The target is a bacterial polymerase beta nucleotidyltransferase domain-containing protein.

Target sequence: MNYIADKIKHELGKRNIPVLKLILFGSRARGDERADSDWDILAVTGRTVEWKEKREIWFELSSALSEQGLSVDIMIKSDEEFSRDSSDKGKVSYYSCKEGVML

Starting nanobody, numbered sequentially like the target: QVQLVESGGGLVQAGGSLRLSCAASGSIFRIYAMGWYRQAPGKQRELVAAIARDGDTNYADSVKGRFTISRDNAKNTVYLQMNSLKPGDTAVYYCNLLARVRGRAEDYWGQGTQVTVSS

Predicted structure:
């Protein structure tokens, strides 16, 4: 848990992306995970992160964490996007608000 | 092994419409995003539209309001509805799949489909 959060904060920090919240959601937040379940993480950021940069972050984090045997699915939303999406049942922000665990 | 099958390109008059589709198939993957990029001769491949796992869409400014990306999760298929086409939309359009395969992030590309918009 702490290693995943620290790694995410490190990678976003290198890119000058303020991390406002890290929210664990999905099966590991609900407590119904299998040992091989993904870690579902939403990073709420202090600035908008453009698509190209999101791709790069996703590739870098997935590679680094997989070297440690961790399957982590990271999604990135700015604070504005997170607030806007949190009432939409089709969005990850809704479920992270409902079931999430702050890291 | 992941495969992308693109269809729907062709020649169309300016102001016309085309719909591209791309079906992803393979034994193992988890999809982060699917989308469309395009490349005109002598130019860099550029984003046209992408749809992420949670349904968020991203469009190039040049296509906003004219193009719509959508997805059929049951078929692992992404669609690009292209309306009000302009000669400047002429390019090879590539399907893109961002997916986790065997624990690693992977970036898959289709073979490309030509879209030609004549005036």
């Amino acid at each position: 848990m702490n290693y995943i959060a620290d790694k995410i904060k490190h990678e976003l920090g290198k890119r000058n992306i303020p991390v406002l919240k890290l929210i664990l959601f999905g099966s590991r937040a609900r407590g119904d995970e299998r040992a091989d379940s993904d870690w579902d993480i939403l990073a709420v950021t202090g600035r908008t992160v453009e698509w190209k940069e999101k791709r790069e972050i996703w590739f870098e984090l997935s590679s680094a964490l997989s070297e440690q045997g961790l399957s982590v699915d990271i999604m990135i939303k700015s604070d504005e996007e997170f607030s806007r999406d949190s009432s939409d049942k089709g969005k990850v922000s809704y479920y992270s608000c409902k079931e999430g665990v702050m890291l | 092994q992941v495969q992308l099958v693109e269809s729907g390109g062709g020649l169309v008059q300016a102001g016309g419409s085309l719909r591209l589709s791309c079906a992803a198939s393979g034994s193992i993957f988890r999809i982060y995003a699917m989308g469309w990029y395009r490349q005109a001769p002598g130019k860099q491949r550029e984003l046209v539209a992408a749809i992420a796992r949670d349904g968020d869409t991203n469009y190039a400014d040049s296509v906003k309001g004219r193009f719509t990306i959508s997805r059929d999760n049951a078929k692992n298929t992404v669609y690009l509805q292209m309306n009000s086409l302009k000669p400047g939309d002429t390019a090879v359009y590539y399907c893109n799949l961002l997916a986790r395969v065997r624990g690693r992030a992977e970036d898959y590309w289709g073979q490309g489909t030509q879209v030609t918009v004549s005036s």

Every structure and outcome here comes from computation, and no affinity is measured.

## Positions 30, 32 and 98

What happens with isoleucine in place of the nanobody's Arg30 and Tyr32, and asparagine in place of Leu98? On the target, Arg30 pairs with Asp38, Asp40 and Asp73, Tyr32 meets Trp58 and Asp73, and Leu98 lies against Trp51, Arg55, Trp58 and Phe59.

Predicted binding is far weaker than for the starting design, our baseline. Those salt bridges vanish and Asn98 retains only the target's Phe59, so lost charge pairing and hydrophobic contact probably both matter.

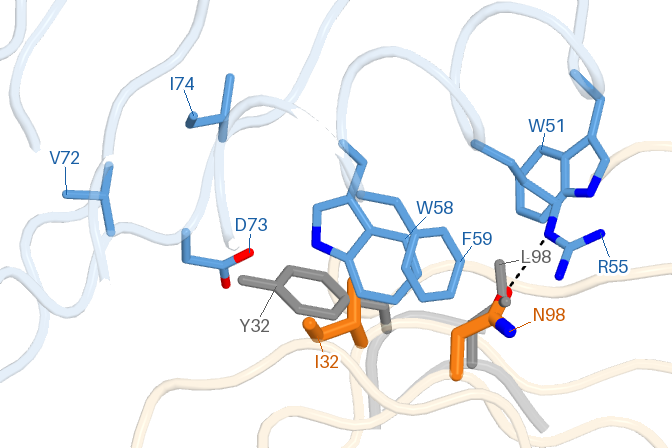
Asn98 and Ile32 near the target's Trp58 and Phe59, with old side chains gray, new ones orange and target residues blue. In every panel, a dashed line is a polar contact in that particular model; the description keeps to bonds found in a majority of the models.

## Positions 99, 106 and 107

How about valine in place of Ala99, leucine in place of Glu106 and tyrosine in place of Asp107? The first two graze the target; Asp107 pairs with its Arg55 and touches its Phe59.

Predicted affinity decreases. Tyr107 hydrogen-bonds to the target's Arg55, possibly a poor exchange for a salt bridge.

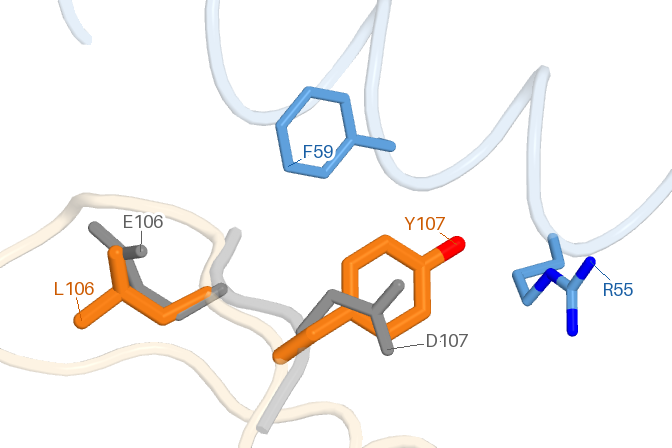
Tyr107 and Leu106 with the target's Arg55 and Phe59.

## Positions 54, 105 and 107

What follows from glycine in place of Asp54, threonine in place of Ala105 and alanine in place of Asp107? Asp54 and Asp107 pair with the target's Lys77 and Arg55 respectively, while Ala105 rests on its Trp58 and Phe59.

The variant is predicted to diminish binding sharply and yields no reliable complex. Removing two charge partners may be responsible.

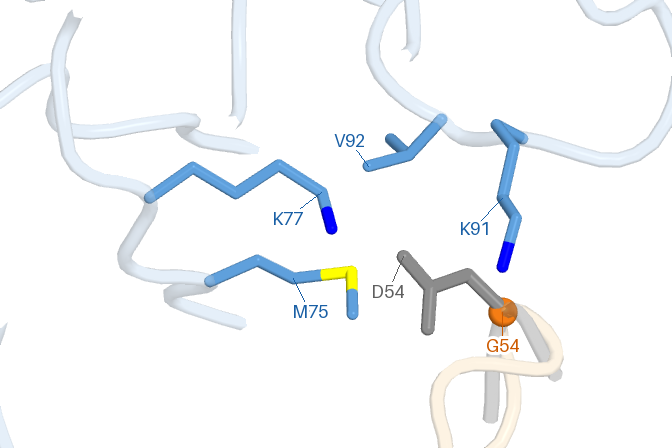
Gly54, overlaid on the baseline pose, near the target's Met75 and Lys77.

## Positions 29, 56 and 58

What about leucine in place of Phe29, serine in place of Asp56 and aspartate in place of Asn58? Phe29 makes no lasting contact, Asp56 pairs with the target's Lys77 and Lys91, and Asn58 touches its Trp51.

Predicted binding is weaker. Ser56 offers only a hydrogen bond to the target's Lys54, suggesting that this lysine-rich patch prefers an acid.

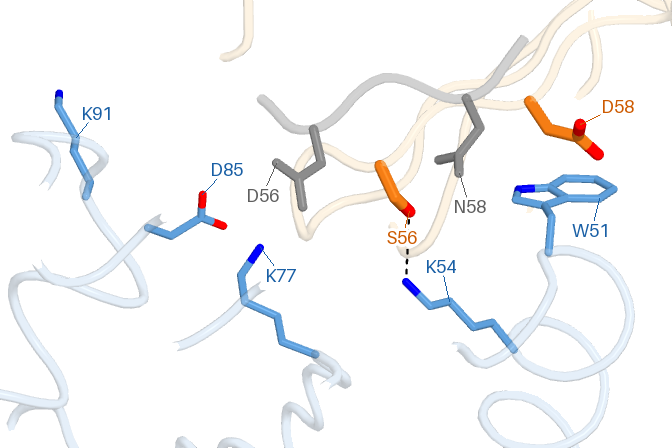
Ser56 and Asp58 with the target's Trp51, Lys54 and Lys77.

## Positions 100 and 103

How does isoleucine in place of Arg100 fare, with histidine in place of Gly103? Arg100 bonds to the target's Asp73 and Val72 backbone; Gly103 skims its Ser62 and Ser66.

Predicted affinity decreases steeply, leaving the binding mode uncertain. Lost polar bonds or added bulk at 103 could explain it.

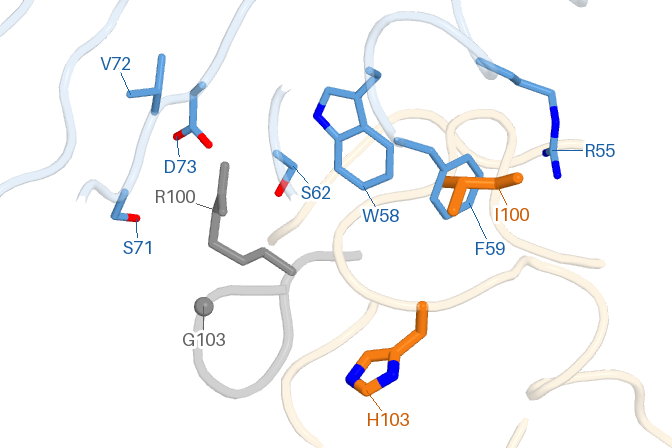
Ile100 and His103, overlaid on the baseline pose, near the target's Ser62 and Asp73.

## Positions 100 and 105

And proline in place of Arg100, with serine in place of Ala105? Arg100 still pairs with the target's Asp73, and Ala105 contacts its Trp58, Phe59 and Ser62.

Predicted binding is much weaker, with no dependable placement. Proline removes the charge and may distort CDR3, though serine could contribute.

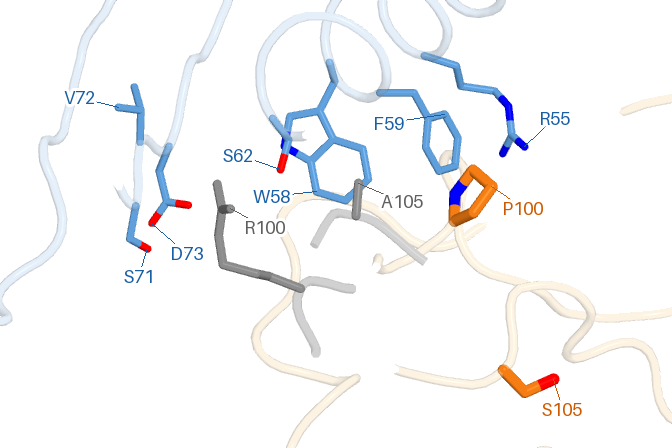
Pro100 and Ser105, overlaid on the baseline pose, near the target's Trp58 and Asp73.

## Positions 56 and 107

What does glutamate do in place of both Asp56 and Asp107? The former pairs with the target's Lys77 and Lys91 near its Asp85, the latter with its Arg55.

This is predicted to boost binding and becomes the baseline. Glu56 bridges the target's Lys54 and Lys77, although near its Glu81, and Glu107 keeps Arg55. Longer reach with unchanged charge may help at either position.

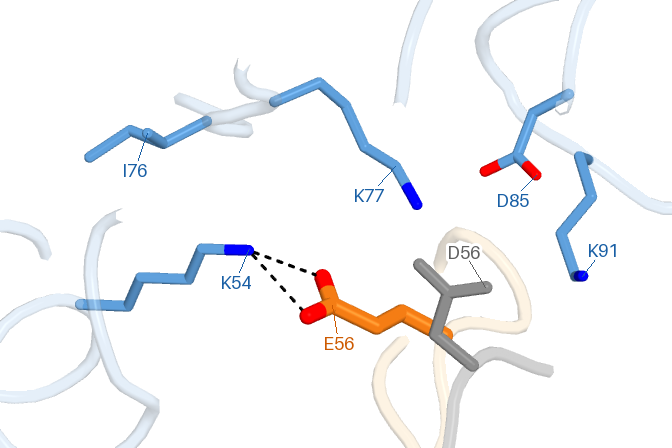
Glu56 with the target's Lys54 and Lys77.

## Positions 98 and 106

What comes of phenylalanine in place of Leu98 and leucine in place of Glu106? Leu98 nestles among the target's Trp51, Arg55, Trp58 and Phe59, while Glu106 only brushes the last two.

Predicted affinity decreases. Phe98 misses the target's Trp51, perhaps because a rigid ring fits less well, though Leu106 also appeared in an earlier unfavorable variant.

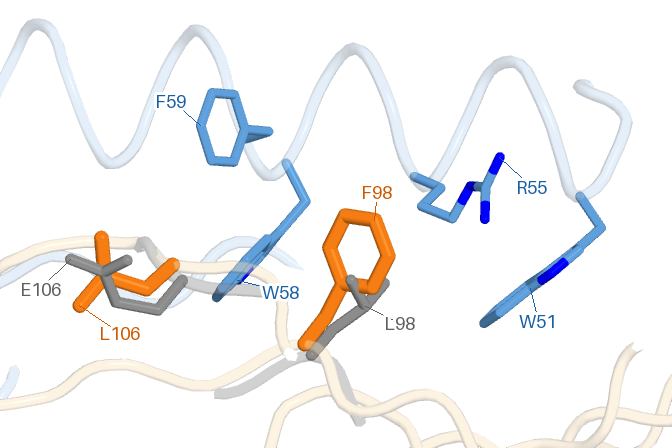
Phe98 and Leu106 with the target's Trp51, Trp58 and Phe59.

## Positions 30, 53 and 98

What if lysine stands in place of Arg30 and Arg53, and aspartate in place of Leu98? Arg30 pairs with the target's Asp38, Arg53 with its Asp40 and Asp73, and Leu98 occupies its aromatic patch.

Predicted binding is far weaker, and no convincing complex emerges. The lysines preserve charge, so burying an acid among aromatic rings is the likelier cause.

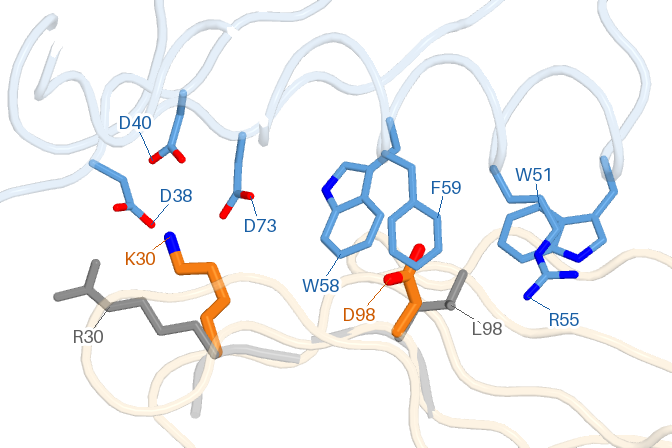
Asp98 and Lys30, overlaid on the baseline pose, with the target's Asp38 and Trp58.

## Positions 30 and 55

How about asparagine in place of Arg30 and tyrosine in place of Gly55? Arg30 pairs with the target's Asp38, and Gly55 grazes its Gly90 and Lys91.

Predicted affinity is essentially unchanged, and the baseline stays. Asn30 hydrogen-bonds to the target's Asp38, which apparently suffices, while Tyr55 remains peripheral.

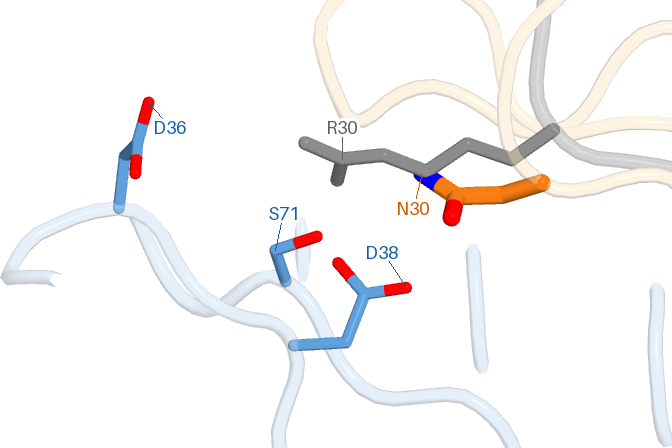
Asn30 near the target's Asp38.

## Positions 58 and 106

What results from aspartate in place of Asn58 and arginine in place of Glu106? Asn58 leans on the target's Trp51; Glu106 hardly reaches its Trp58 and Phe59.

Predicted binding holds steady, so neither is adopted. Asp58 keeps the target's Trp51 despite approaching its Glu50, and Arg106 seems too marginal to matter.

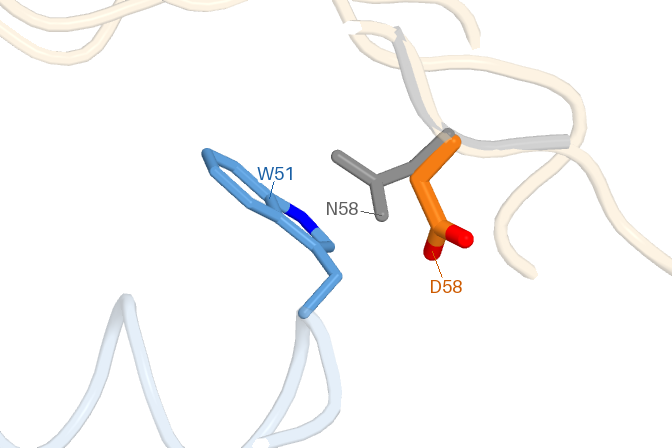
Asp58 beside the target's Trp51.

## Positions 99 and 103

What of asparagine in place of Ala99 and methionine in place of Gly103? These skim the target's Trp58 and Ser66 respectively.

Predicted affinity decreases greatly, with no trustworthy pose. Such faint contacts do not explain it; CDR3 may need small residues to hold its shape.

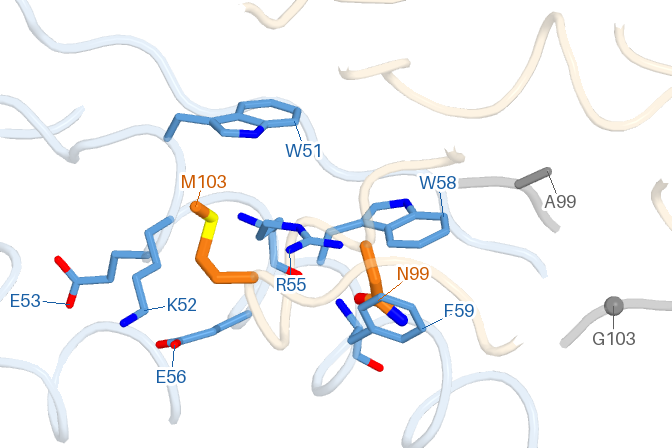
Met103 and Asn99, overlaid on the baseline pose, near the target's Arg55 and Trp58.

## Positions 33 and 99

What changes with phenylalanine in place of Ala33 and isoleucine in place of Ala99? Ala33 touches the target's Trp51, and Ala99 brushes its Trp58.

The pair is predicted to diminish binding. Phe33 reaches both tryptophans, but Ile99 loses contact and the nanobody's Tyr32 changes partners, hinting at crowding.

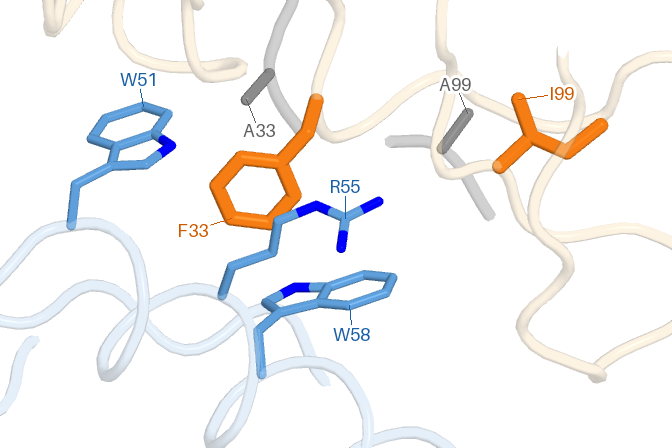
Phe33 and Ile99 with the target's Trp51 and Trp58.

## Positions 33 and 54

And aspartate in place of Ala33, with tyrosine in place of Asp54? Ala33 sits against the target's Trp51, while Asp54 contacts its Met75, Val92 and Lys77.

Predicted binding is stronger, making this the baseline. Asp33 adds a hydrogen bond to the target's Trp51 and a salt bridge to its Arg55. Tyr54 trades the Lys77 pairing for contact with the target's Phe25. Either could account for the gain.

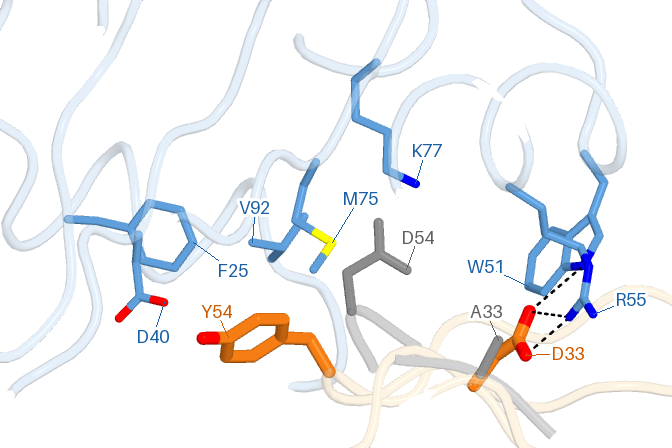
Tyr54 and Asp33 with the target's Phe25, Trp51 and Arg55.

## Positions 29, 54 and 55

What happens with aspartate in place of both Phe29 and Tyr54, and proline in place of Gly55? Phe29 has no stable partner, Tyr54 covers the target's Phe25, Met75 and Val92, and Gly55 grazes its Gly90 and Lys91.

Predicted affinity increases, and all three carry forward. Asp54 regains the target's Lys77 and hydrogen-bonds with its Lys91 and Val92, while the nanobody's Arg53 engages the target's Phe25, Asp40 and Asp73. Proline may stiffen CDR2 favorably; Asp29 has no steady contact to explain any contribution.

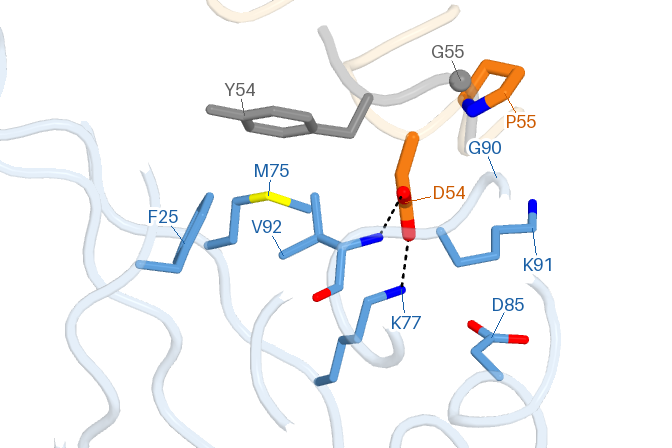
Asp54 and Pro55 with the target's Lys77, Lys91 and Val92.

## Positions 33 and 58

What about alanine in place of Asp33 and aspartate in place of Asn58? Both touch the target's Trp51, and Asp33 also pairs with its Arg55.

Predicted binding is weaker. Both keep the tryptophan, but the salt bridge disappears. Because Asp58 was tolerated earlier, that lost pairing is the likely reason.

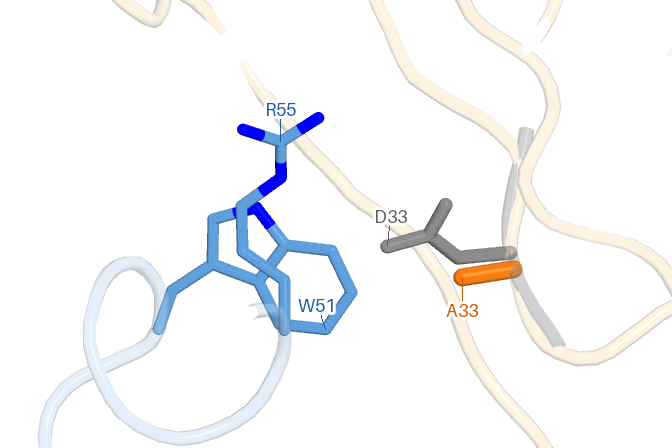
Ala33 with the target's Trp51 and Arg55.

## Positions 33, 99 and 100

How does serine fare in place of both Asp33 and Ala99, with tyrosine in place of Arg100? On the target, Asp33 pairs with Arg55, Ala99 skims Trp58, and Arg100 now meets Asp38 and Ser71.

Predicted affinity decreases. Tyr100 hydrogen-bonds to the target's Trp58, Ser62 and Val72 backbone, apparently too little to offset the salt bridges lost at 33 and 100.

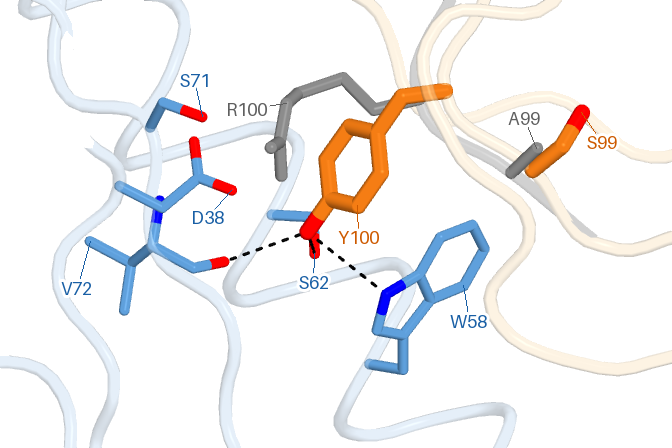
Tyr100 and Ser99 with the target's Trp58, Ser62 and Val72.

## What the predictions favor

The best design carries Asp29, Asp33, Pro55, Glu56 and Glu107. Its modelled interface is confident, and its predicted binding is far stronger than the starting nanobody's.

Final sequence: QVQLVESGGGLVQAGGSLRLSCAASGSIDRIYDMGWYRQAPGKQRELVAAIARDPETNYADSVKGRFTISRDNAKNTVYLQMNSLKPGDTAVYYCNLLARVRGRAEEYWGQGTQVTVSS

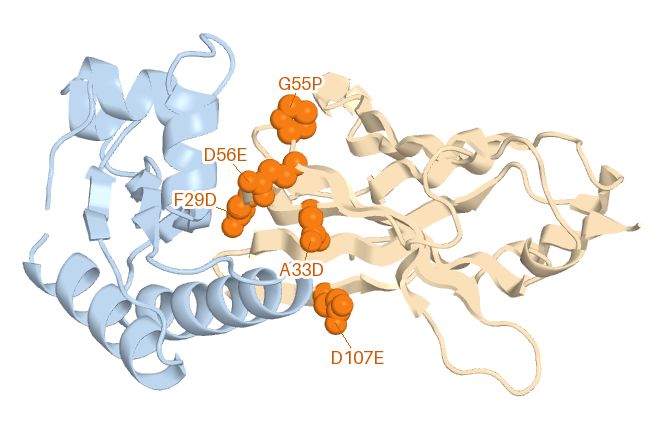
The final complex, with the target pale blue, the nanobody pale orange and side chains differing from the start as orange spheres.

The predictions favor a hydrophobic center surrounded by matched charges. The nanobody's Tyr32, Leu98 and Ala105 cover the target's Trp58, while Ala50, Ala52 and Asn58 meet its Trp51. Acids at nanobody positions 33 and 107 pair with the target's Arg55, and those at 54 and 56 serve its Lys54 and Lys77. Arginines at 30, 53 and 100 face the target's Asp38, Asp40 and Asp73, although asparagine appears adequate at 30.

The predictions argue against polar or aromatic replacements for Leu98, larger residues at 99 and 103, removing Arg100, and neutralizing the acids at 33, 56 and 107. Because substitutions always came in groups, each of these preferences remains an inference.